Mutating a nanobody against a DUF7674 protein

The target is a DUF7674 domain-containing protein from Sphingobacterium nematocida: MGTVKMETKIKNTLMQWIPGIQPASEDESDYDLLRRLACSCMDRIHIGTDEDLQWVEDIGKVVNLLYQSGNRYTKNAIENEFLSELIREECPASLKLHMALLPRELRKEYLKVILEN

The starting nanobody, numbered sequentially like the target: QVQLQESGGGLVQAGGSLRLSCAASGRTDGINIFAWFRQTPGKEREFVAAISWSGGPTLYADSVKGRLTISRGNAKNTVSLQMNVLKPDDTAVYYCAALSRESPSFLDYWGQGTQVTVSS

Computed backbone of the complex, before any changes:
């Protein structure tokens, strides 16, 4: 606390609601933060311990709440950066896993992003 | 081991107000995020509002912005949903949900729901 710079709704939610989330720099964009978050999820999925996969599920729960409450800008940022990064390494096996890790509401959006390529 | 109990539902005329409350009991030390969802028969449960004790903004679905307000309740581990200018479309069962940070993960808890009926 003490910064005079106003953070976006995306940054405020992610940083306050998820332990350990901090911007990479003072000027990191919402899009870049969401992409980094998705990359962190992918790293944990590749490691694949129960604890890592549970962390991914937890991230998905917070991102889902942000998505459901968001305007078009927020929804686009999540679709284009977070969901699209999860799709980058898709295959039949990874699709089943990624679907299982996402909240029900985000699964529908995930499938839409897959179909749009 | 967390129980959520909603209260405050009922019948109200369109344009009226209700205040819902949700109290958490049991092992509540890890609870940090509360949300309200609602469901009409035959439809999927839809998001209404969310709040975190950690700070950050309150979150609202577009359909309820400006009319419904989520806030901390007066008692510990209690959340409220102030519902103003109610419409028949707001008729639903309202569910309280909580995410508890019970290391290493969040666990979802849901209440039994409280009926809100808005008559025209």

All structures and outcomes here are computed rather than measured, so each change in binding reflects how a predictive model rates that variant's interface.

S54N+P57V, in CDR2, scores below the starting baseline. N54 gains a hydrogen bond to target Q16, while position 57 trades packing on target K9 and N12 for Q16 and W17. Losing proline's rigidity may outweigh the new bond, but the two effects cannot be separated.

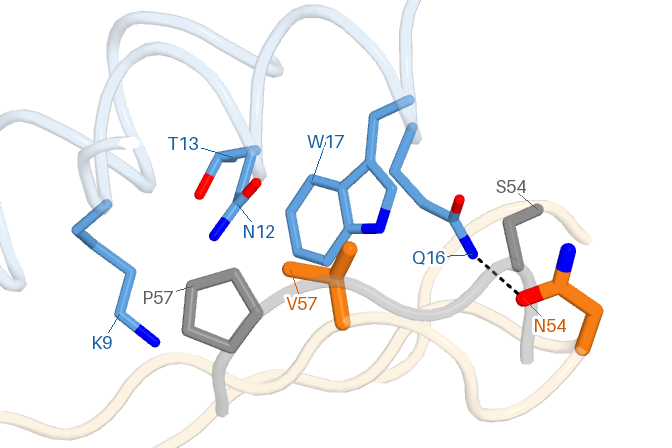
S54N+P57V near target K9, N12, T13, Q16 and W17, with old side chains gray, new ones orange and target residues blue. These views use one predicted model apiece and draw its polar contacts as dashes; the description keeps to bonds found in a majority of the models.

I33L+F106L scores far below the baseline, with no reliable pose. In CDR1, I33 was packing on target W17; in CDR3, F106 lay against target D58 and hydrogen-bonded to it through the backbone. Both replacements are hydrophobic, so shape or size is the likely problem.

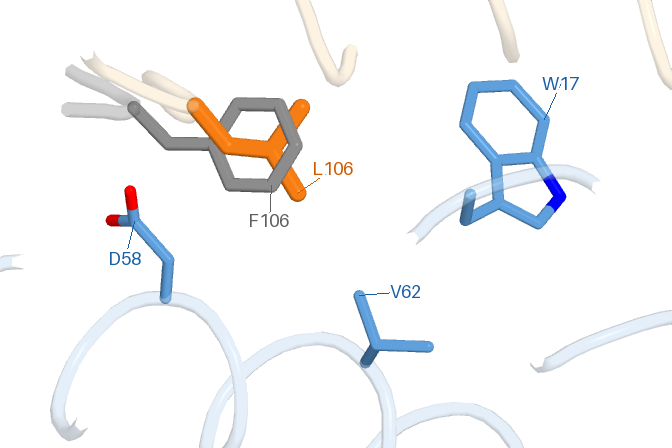
F106L with target W17, D58 and V62.

L59F+F106V also lands far below, and cannot be placed with confidence. L59, in CDR2, was nestled among target W17, L65, L66 and S69. A phenyl ring may crowd that patch, and valine may be too small to stand in for F106.

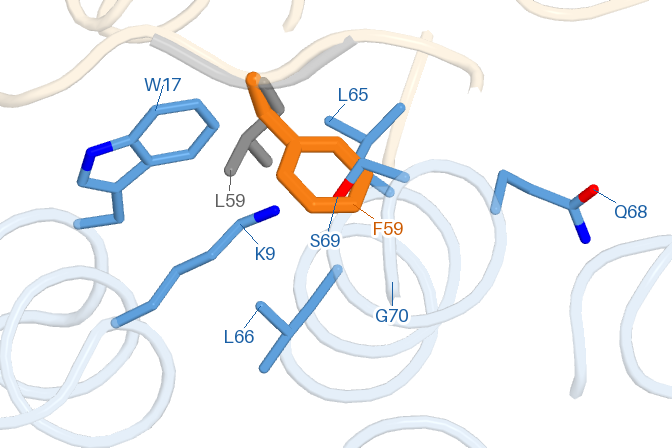
L59F, overlaid on the baseline pose, with target W17, L65, L66 and S69.

S52L+S100P scores above the baseline and replaces it. Position 52 still rests on target W17, now with a hydrophobic side chain better suited to the indole ring. Position 100 had no stable contact, but P100 and its neighbor R101 both gain backbone hydrogen bonds to target K61, perhaps because proline stiffens CDR3. Either mutation could carry the gain.

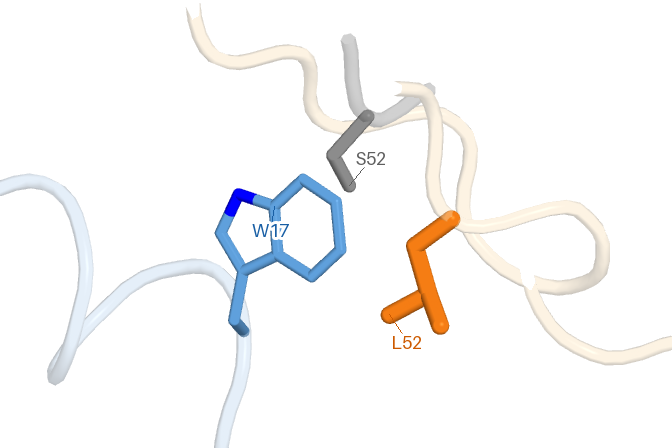
S52L beside target W17.

L59V+L107F falls below this new baseline. The shorter V59 keeps target T13 and W17 but no longer reaches L65 or S69, and binder I33 also loses L65. F107 picks up L65, and a few contacts appear elsewhere, apparently without making up the loss.

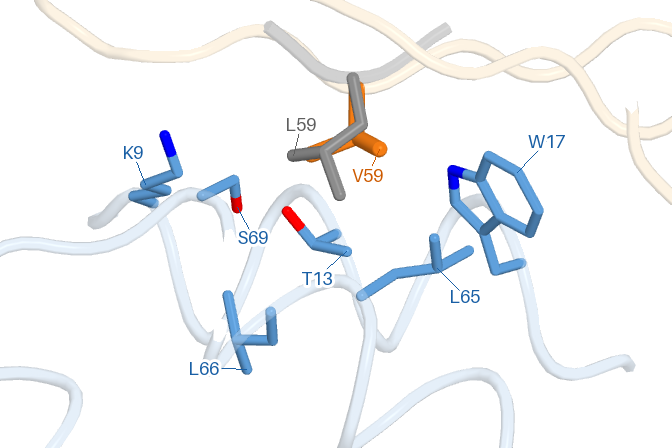
L59V with target T13, W17, L65 and S69.

With L59F+L99V+F106I, the design scores far below the baseline and has no dependable pose. This disturbs L59's patch, L99's packing on target K61, and F106, which in this baseline sits on target L65. Any of the three could be responsible.

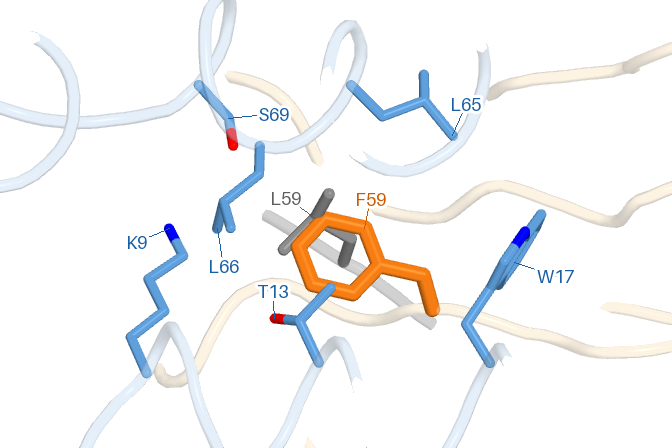
L59F amid target T13, W17, L65 and S69.

A50H+L59N comes in far below as well, its placement uncertain. Binder A50 and L59 both lay against target W17. Histidine adds bulk and asparagine adds polarity, plausibly a poor match for a snug hydrophobic contact.

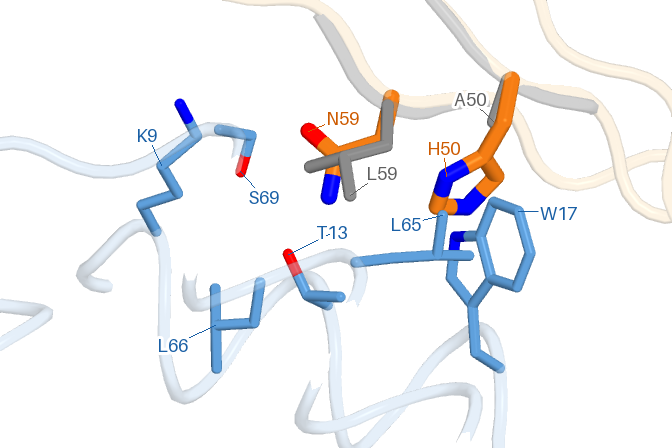
A50H+L59N, overlaid on the baseline pose, near target T13, W17 and L65.

A50P+L52V+P104I scores far below the baseline, again without a convincing pose. Binder P104 only grazed target R107, whereas A50 and L52 both touched target W17. Proline may distort the strand leading into CDR2, and valine shortens the reach toward the ring.

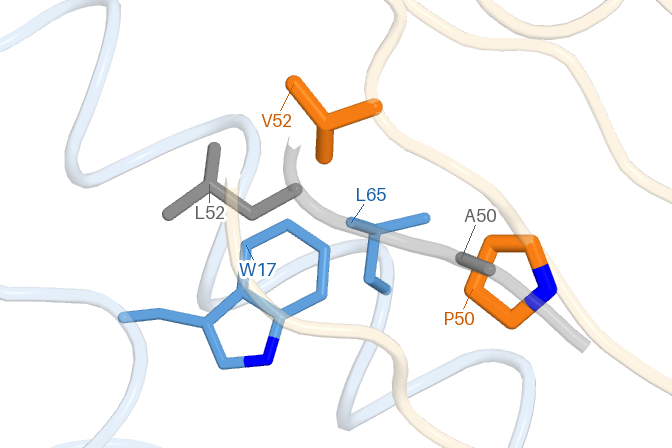
A50P+L52V with target W17 and L65.

L99I+P104R+L107E scores above the baseline and is carried forward. I99 packs on target K61 as leucine did, and E107 has no lasting contact. The clearest change is binder R104, which lies along target E57 and forms a salt bridge with it. That charge pairing is the likeliest explanation, though it is not tested alone.

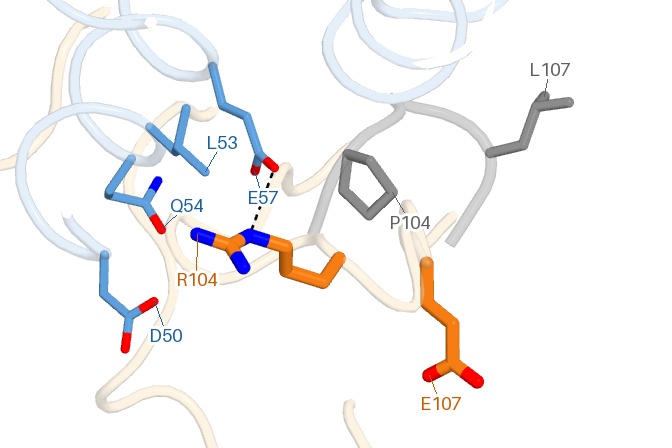
P104R+L107E near target D50, L53, Q54 and E57, with the old binder overlaid on the new pose.

E102N+S103H scores about level with the baseline and is not kept. Both CDR3 positions only brushed the target. H103 gains a backbone hydrogen bond to target K61, but binder P100 loses its own, and R101 loses a salt bridge to target D58. The gains and losses seem to cancel.

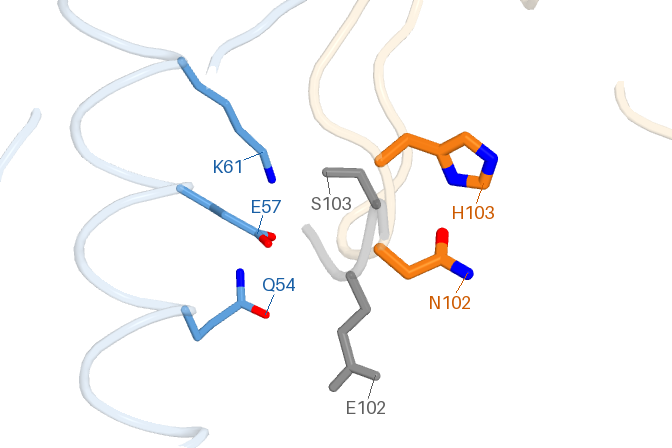
E102N+S103H with target Q54, E57 and K61.

N32L+E102G scores above the baseline and takes its place. In CDR1, L32 packs on target D58, where asparagine had no steady partner. G102 makes backbone hydrogen bonds to target Q54 and D58, binder S103 adds one to E57, and I99 reaches L65. Glycine may let the loop settle closer to this acidic stretch; charge removal alone seems insufficient, since the mutant carrying E102N gained nothing. L32 may contribute too.

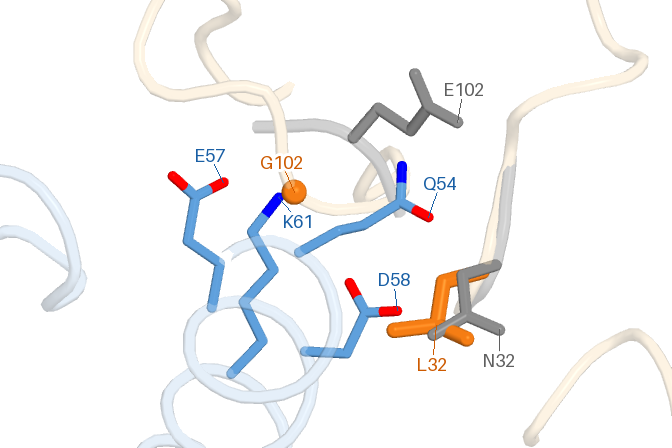
N32L+E102G near target Q54, E57, D58 and K61, with the old binder overlaid on the new pose.

I33L+T58A+R101L scores on a par with the baseline, which stays. L33 holds target W17 but lets go of L65, and A58 gives up only a glancing contact. Binder L101 replaces the salt bridge to target D58 with packing on D58 and K61, so that bridge looks dispensable. Since I33L is tolerated here, suspicion for the earlier I33L+F106L result shifts toward F106L, although the background differs.

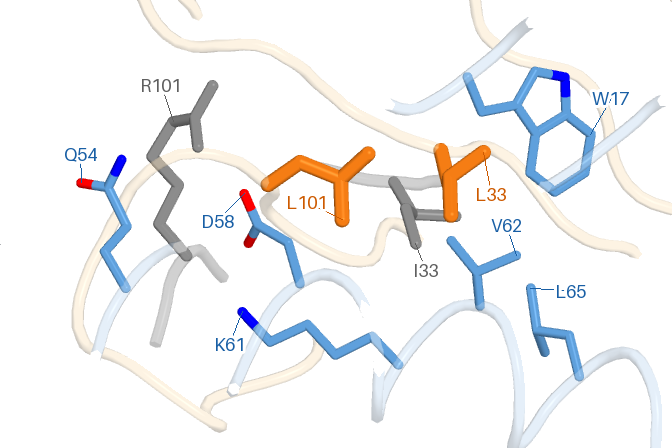
I33L+R101L with target W17, D58, K61 and L65.

G30S+S105G scores much the same as the baseline and is set aside. Neither binder position holds a contact with the target before or after.

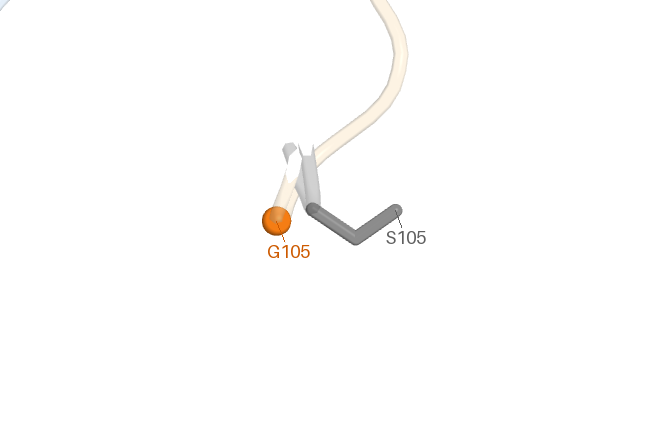
S105G, with no target residue close enough to draw.

F34M+D108E scores neither appreciably above nor below, leaving the baseline in place. Binder position 34 stays out of the interface. D108 has no steady contact in this baseline, and the longer E108 only comes near the like-charged target E105.

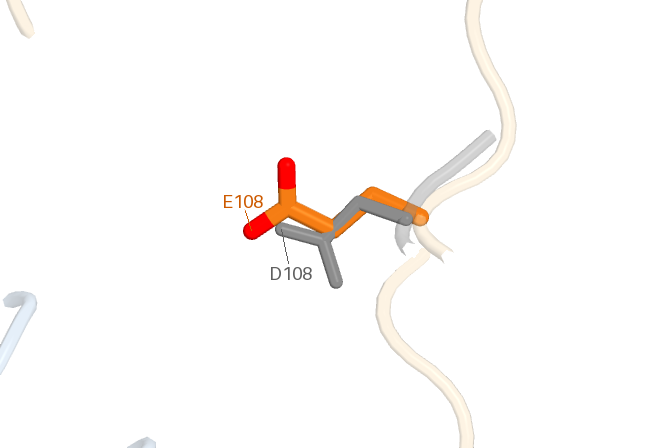
D108E, with no target residue near enough to show.

D29S+D108E also scores roughly even and is dropped. Binder position 29 engages nothing either way. This time E108 forms a salt bridge with target R104, but nearby target E105 may offset the attraction.

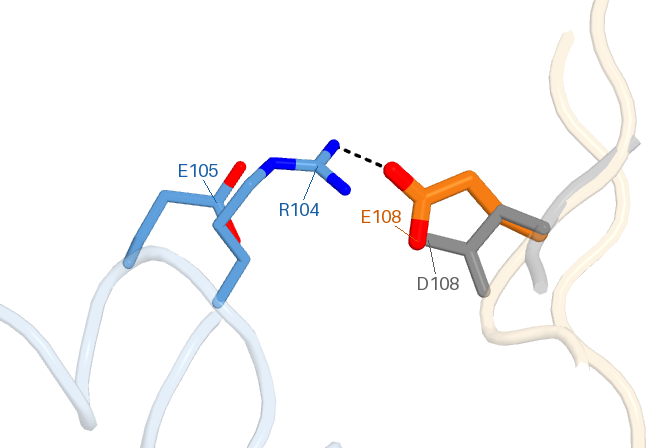
D108E with target R104 and E105.

A50L+I99Y scores far below the baseline and yields no trustworthy pose. Binder A50 lightly touched target W17 and L65, while I99 packed on target K61 and L65. Both replacements are larger, so crowding around L65 is a reasonable guess.

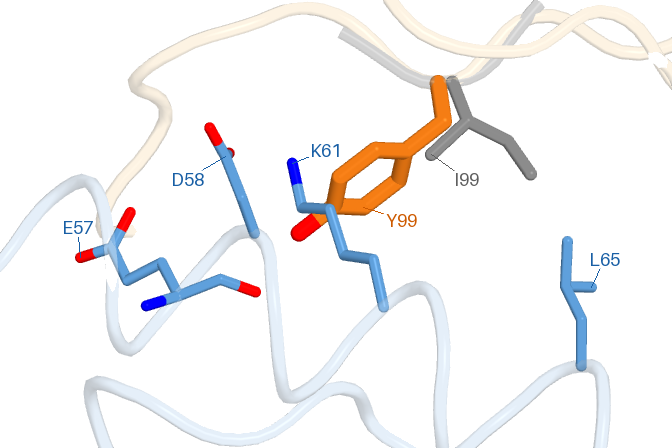
I99Y, overlaid on the baseline pose, with target E57, D58, K61 and L65.

The best design carries N32L+S52L+L99I+S100P+E102G+P104R+L107E. It scores far above the start, with a confidently predicted interface.

Its sequence: QVQLQESGGGLVQAGGSLRLSCAASGRTDGILIFAWFRQTPGKEREFVAAILWSGGPTLYADSVKGRLTISRGNAKNTVSLQMNVLKPDDTAVYYCAAIPRGSRSFEDYWGQGTQVTVSS

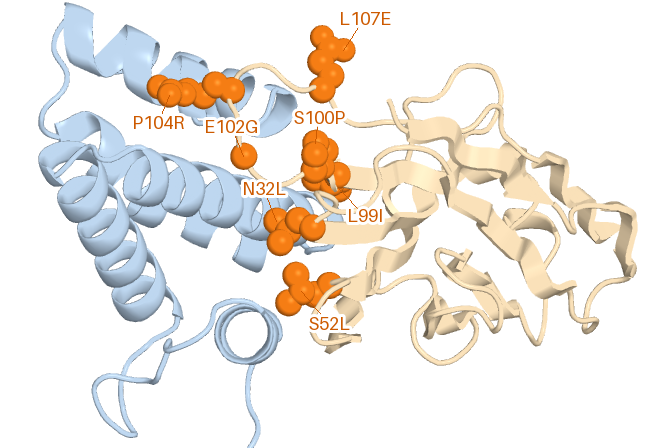
The final complex, target pale blue and binder pale orange, with side chains that differ from the start as orange spheres.

The predictions favor a binder that covers the target's hydrophobic patch around W17 and L65 with well-fitted nonpolar side chains: isoleucine or leucine at 33, leucine at 52 and 59, proline at 57 and isoleucine at 99, with framework F47 lying on target L65, Q68 and S69. At the edge, binder Y60 and D62 hold target K9 through a backbone hydrogen bond and a salt bridge.

Along the target's polar stretch of Q54, E57, D58 and K61, they favor leucine at 32 against D58 and a CDR3 that offers its backbone for hydrogen bonds, with proline at 100, glycine at 102 and a positive arginine at 104 facing E57.

They disfavor bulk at binder position 99 and replacing A50, L59 or F106. Every mutant altering one of those three scores below its baseline, although each also carries other changes. Mutations away from the contact surface, at 29, 30, 34 and 105, bring no predicted gain.